The target is a KTSC domain-containing protein from Flavobacteriaceae.

Target sequence: MTRFFKVSILISILTITISCGGKDCNSIDGSFDNYKNAMQVIKSSDFKFSDNCNTGKSSWIYDAEYYSCDGNIGYLIIETKSKNYIHSGVPIEMWNEFKNADSFGKYYNRNLKGRFRLTL

Starting nanobody, numbered sequentially: QVQLVESGGGLVQAGDSLRLSCAASGRTFSIYTVAWFRQAPGKEREFVAAIDVRFDVTYYADSVRGRFTISKDNAKNTVNLRMNSLKSEDTAIYYCAAIRSLVSLRRVRPETADYWGQGTQVTVSS

The predicted pose of the binder on its target:
């Protein structure tokens, strides 16, 4: 009996967009007064890589967004039914694993919950 | 398909306040940003204010910062623009716009908008 693992290989082509006229994400020092300030800075900054994940209707995670200045590590923003989460220093490999997870909630609880905390 | 309907425009005196509303209907799940733009006669459409509708983060044009407030009303499913201390320079047609793509609030431009309302006239007389 052979079990087939469905391995969805998503070839994500990293698109590097050079922005000459915007606020550079390199000016973010990584220390924030609070979560509201962190969200304001992230959503108003220009990042070289940004991505979102369609989490669908069946997930308690309503939205997931990833922002990276260098394309290697970044901020992960998670919208849930009850509250929102911001993670710092999340490797892009974990973002890609999250996007391809069978269960976004299980992946989050096992790999991200309580980790990659913002510096306040 | 998203429909946007602006309301609340009118004729007011300089120094007055006015509240615009933008009602969205249709397939709004994919909308990340709602923005207000305005167009005065003979001028290009210009950015006024934007709100990230998932996290309520706001951004304002310099000309309106401190006078205008953009906010979301979840009960009415509207995005509102409260305009205080109105000046004659604020006279314009005000447009609501919705954006499906993930963009920095500092980069919201007319070209980034996927949906537009019909506009509502605001006239500020002195």

All structures and binding effects were computed, and none was tested experimentally.

In the D52N/R107G variant, predicted binding was far weaker than in the starting sequence. The nanobody's D52 and R107 had formed salt bridges with target K43 and D46. Removing both charges left no reliable pose, and either loss could have been responsible.

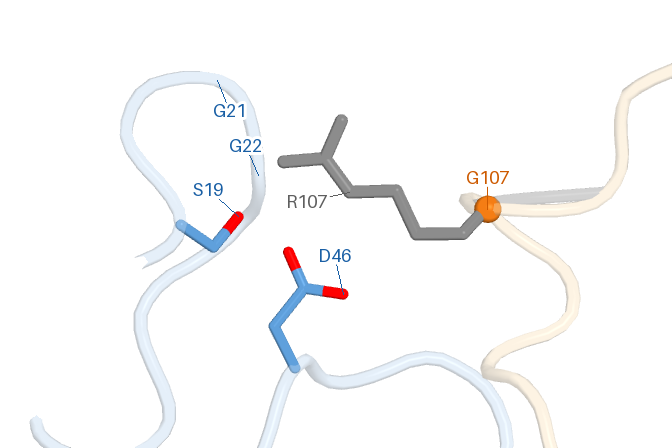
R107G overlaid on the earlier pose near target D46, with the old side chain gray, the new orange and target residues blue. The close-ups each come from a single predicted structure, whose polar contacts are dashed; the text counts only contacts that most of the models share.

The Y32P/S104M variant was predicted to bind much worse, again without a dependable pose. Y32 in CDR1 had hydrogen-bonded to target N52 and D63, and S104 in CDR3 to the backbone of target S44 and S45. Neither replacement offered a hydroxyl for those bonds.

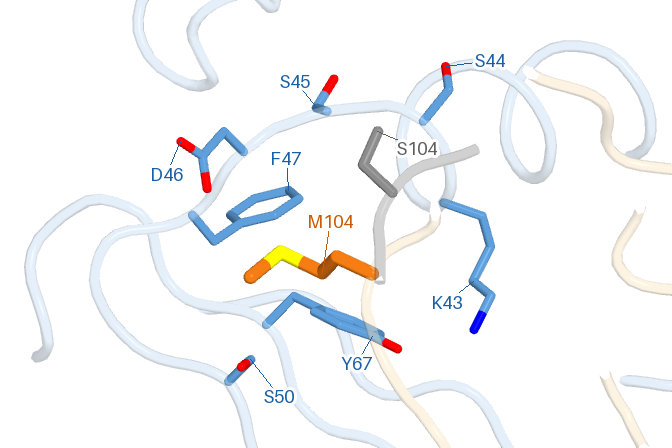
S104M beside target S44 and S45.

The S30G/T58W pair outperformed the parent sequence in modeled binding and replaced it. Position 30 made no lasting contact, while position 58 in CDR2 kept its backbone hydrogen bond to target Q40. The pose shifted, adding contacts from D56 and V57 to target K36, and from L105 to target K43.

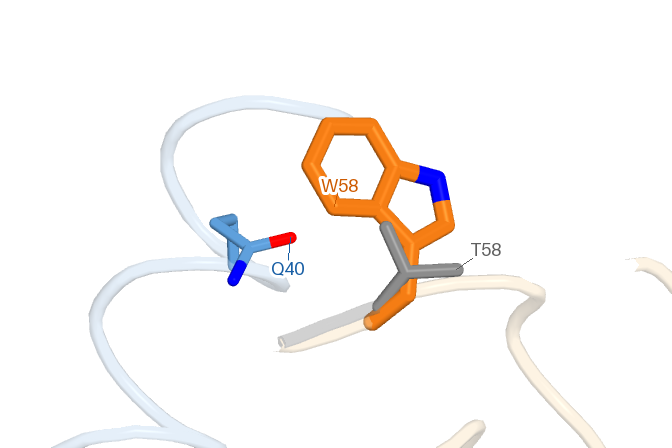
T58W near target Q40, with the old binder overlaid on the new pose.

With F55Y/L105I, the predicted interaction was far weaker. Y55 touched target K43 instead of E79, and I105 kept its backbone bond to target K43 but leaned against S44. R54 gained a salt bridge to target E65, yet Y32 lost contacts with target N52, D63 and E65, suggesting disruption beyond the mutated sites.

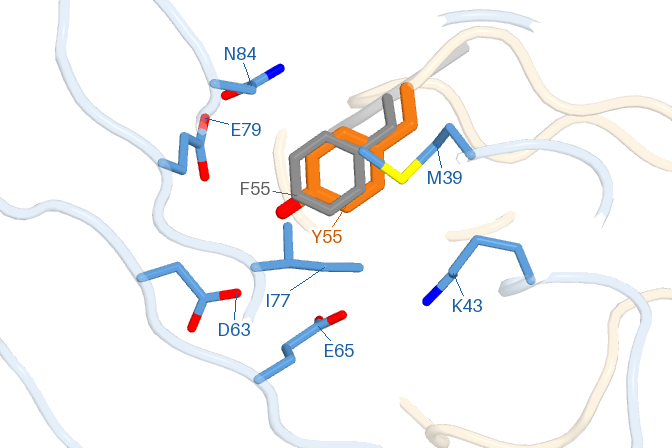
F55Y among target M39, K43, I77, E79 and N84.

The D56T/R106P variant was expected to bind much worse and had no credible pose. D56 had held target K36 through a salt bridge and a backbone hydrogen bond, while R106 had rested against target S44. Losing the acid or constraining CDR3 with proline could each explain the decline.

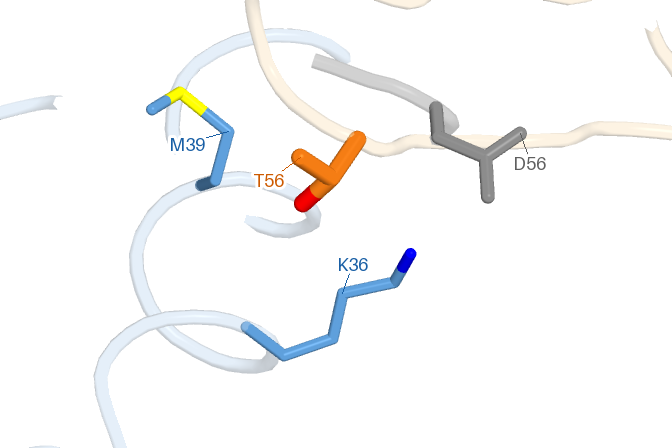
D56T overlaid on the earlier pose near target K36 and M39.

Y32R/R107Y surpassed the parent sequence in predicted binding and was carried forward. R32 stayed against target N52 and replaced tyrosine's hydrogen bonds with salt bridges to target D63 and E65, a natural match for these acidic strand residues. Y107 gave up the salt bridge to target D46 but stayed against it and hydrogen-bonded to target D24. The mutations' separate contributions were unresolved.

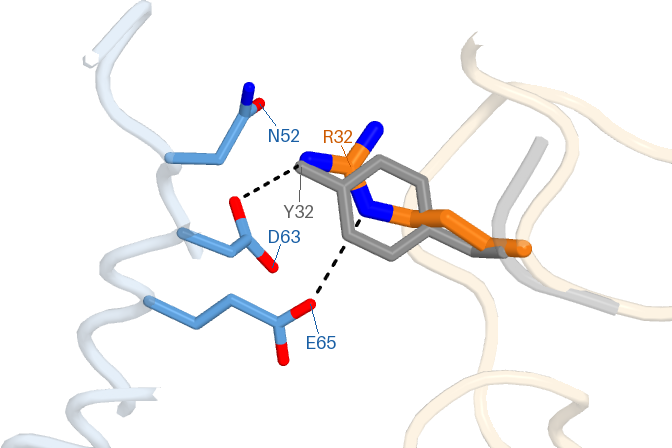
Y32R beside target N52, D63 and E65.

In the W58T reversion, computed binding was weaker. The backbone bond to target Q40 survived, but the contacts that had arrived with tryptophan disappeared: D56 and V57 with target K36, and L105 with target K43. The large ring therefore seemed to help by seating neighboring residues.

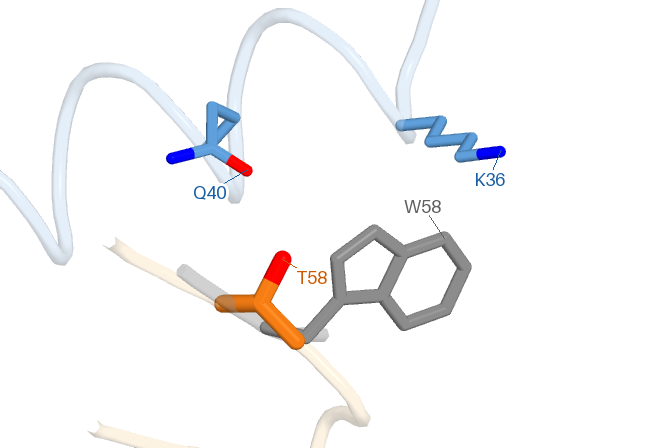
W58T near target K36 and Q40.

The Y59M variant was predicted to bind much worse. Both residues only grazed target S44, but the pose moved, separating V57 from target K36 and costing S104 its bond to target S44 and L105 its packing against target K43. Tyrosine may have supported the binding loops indirectly.

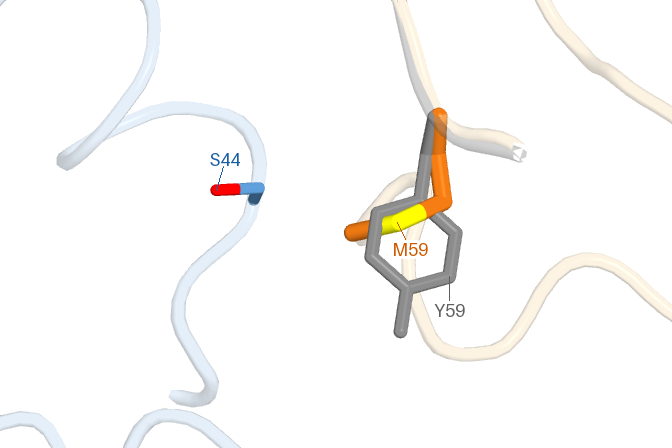
Y59M near target S44, with the old binder overlaid on the new pose.

S104G/Y107K fell short of the parent sequence in modeled binding. Glycine lost serine's hydrogen bonds, while lysine lost the bond to target D24 and only brushed target D46 despite their opposite charges. In the shifted pose, R32 gained a salt bridge to target E79, but R54 lost one to target D63.

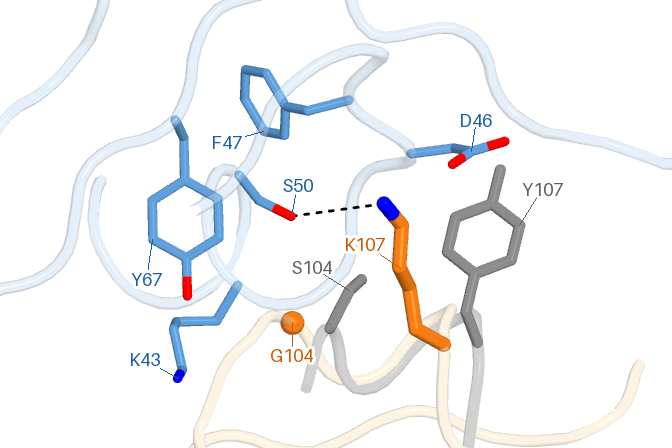
S104G/Y107K near target K43, D46, F47 and Y67, with the old binder overlaid on the new pose.

In the F55Y/S104I variant, predicted binding was far weaker, with no trustworthy pose. F55 had nestled among target M39, I77, N84 and nearby charged residues. Its added hydroxyl may have fitted poorly, or branched isoleucine may have crowded the target backbone that S104 had bonded to.

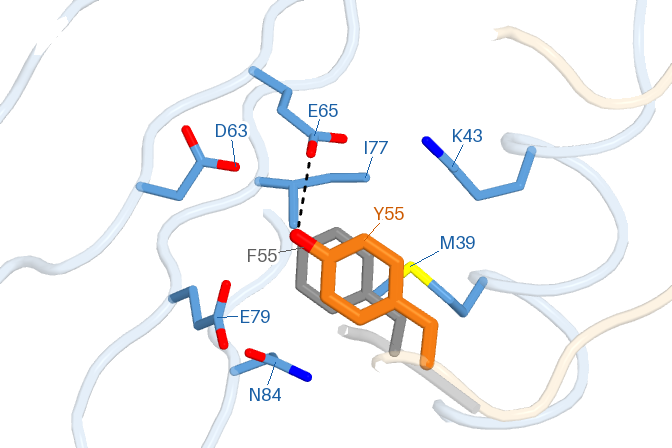
F55Y among target M39, K43, E65, I77, E79 and N84.

The V57L/S104K variant was expected to bind much worse and also lacked a reliable pose. V57 had sat against K36, M39, Q40 and K43 on a target helix, and S104 against the target backbone just beyond. Both mutations added bulk where space may have been limited.

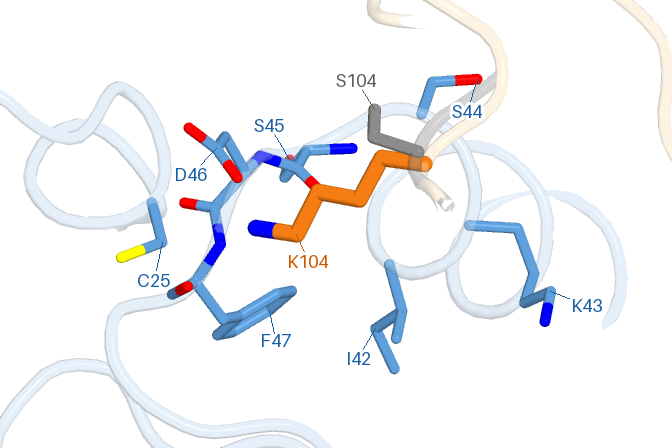
S104K overlaid on the earlier pose near target K43, S44, S45 and D46.

R32H trailed the parent sequence by a wide margin in computed binding. One hydrogen bond to target D63 replaced the salt bridges to D63 and E65 and the contact with target N52. R54 also came near the like-charged target K43. Shorter and mostly neutral, histidine apparently could not engage both acids.

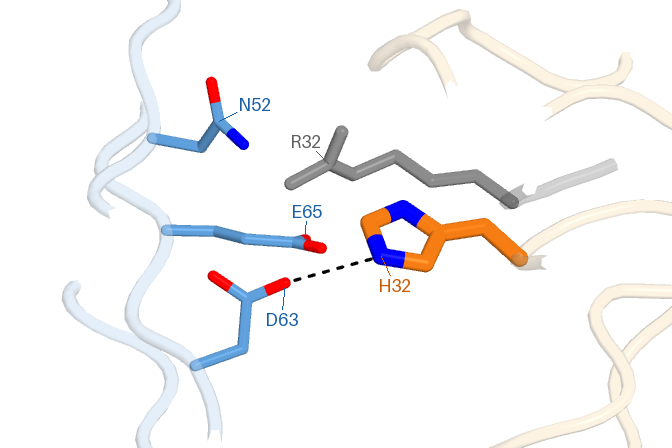
R32H beside target N52, D63 and E65.

With F55H, predicted binding was stronger, and this variant became the parent sequence. Histidine kept contact with target M39, I77 and N84 but not K43, E65 or E79, and R54 lost its salt bridge to target D63. These losses did not explain the gain, although a smaller, more polar ring may have suited the charged surroundings.

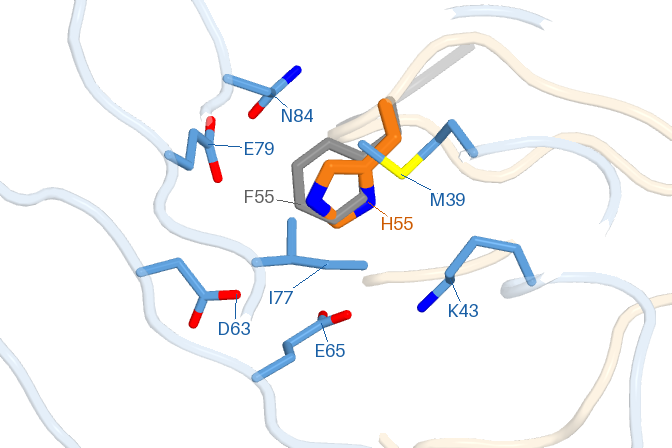
F55H among target M39, K43, E65, I77, E79 and N84.

The S101G/S104A variant was predicted to bind about as well and was not adopted. Position 101 made no persistent contact before or after. Alanine rested against target S45 without serine's hydrogen bonds, suggesting that a small side chain mattered more at position 104 than the hydroxyl.

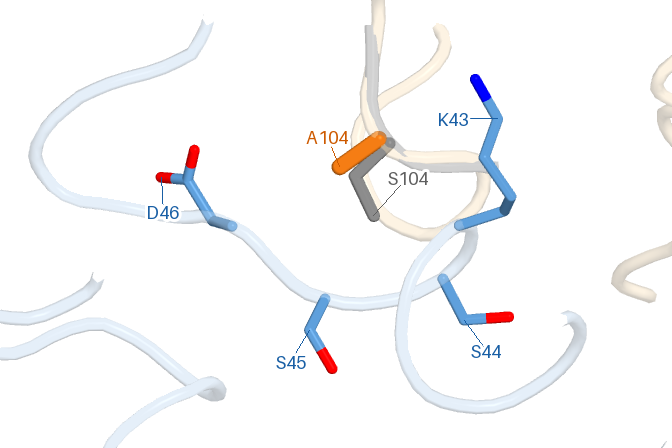
S104A beside target S44 and S45.

D52N/S104Y ranked far below the parent sequence in modeled binding, without a dependable pose. The pair removed the charge that had paired with target K43 and put a large ring where serine had met the target backbone. Either change could have been disruptive.

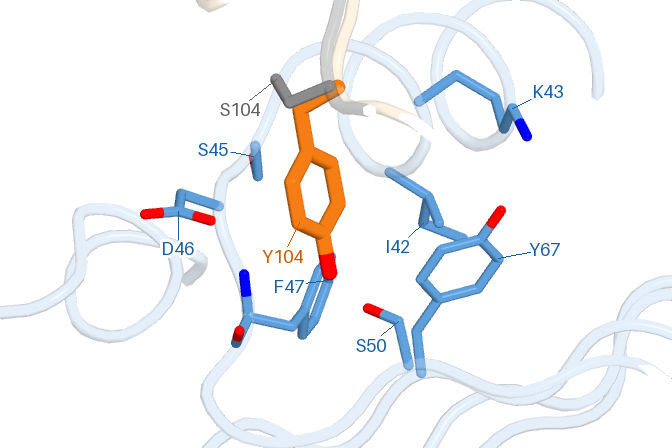
S104Y overlaid on the earlier pose near target K43, S45, D46 and F47.

In the D52Y/L102V variant, predicted binding was far weaker, and no convincing pose emerged. Tyrosine could not reproduce the salt bridge to target K43, while shorter valine may have failed to cover target S50, D51, N52 and E65 as L102 had.

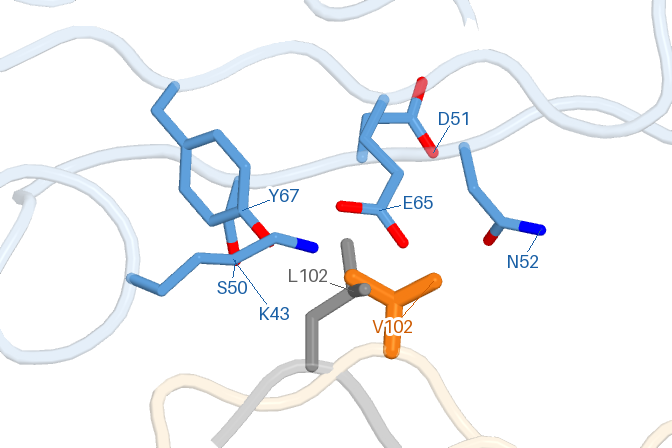
L102V near target S50, D51, N52 and E65.

The best design carried S30G/Y32R/F55H/T58W/R107Y. It had a confidently modeled interface and was predicted to bind far better than the starting nanobody.

Final sequence: QVQLVESGGGLVQAGDSLRLSCAASGRTFGIRTVAWFRQAPGKEREFVAAIDVRHDVWYYADSVRGRFTISKDNAKNTVNLRMNSLKSEDTAIYYCAAIRSLVSLRYVRPETADYWGQGTQVTVSS

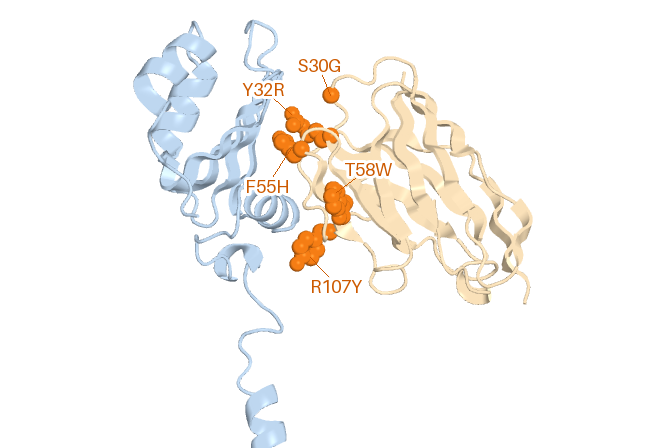
The final complex, with the target pale blue, the nanobody pale orange and mutated side chains as orange spheres.

The predictions favored complementary charges around compact packing. Single mutations supported a long, positive R32 facing target D63 and E65, a histidine at 55 against target M39, I77 and N84, a bulky W58 near target K36 and Q40, and an aromatic Y59 despite its minimal contact. Histidine at 32, threonine at 58 and methionine at 59 were disfavored.

Evidence elsewhere came from paired mutations and was less certain. It favored acidic D52 and D56 opposite target K43 and K36, compact V57 against the helix, leucines at 102 and 105 against the target's strands and K43, Y107 beside target D24 and D46, and serine or alanine at 104 near target S45. The changes to avoid were removing either acid, enlarging 57 or 104, and introducing tyrosine at 55 or proline at 32 or 106.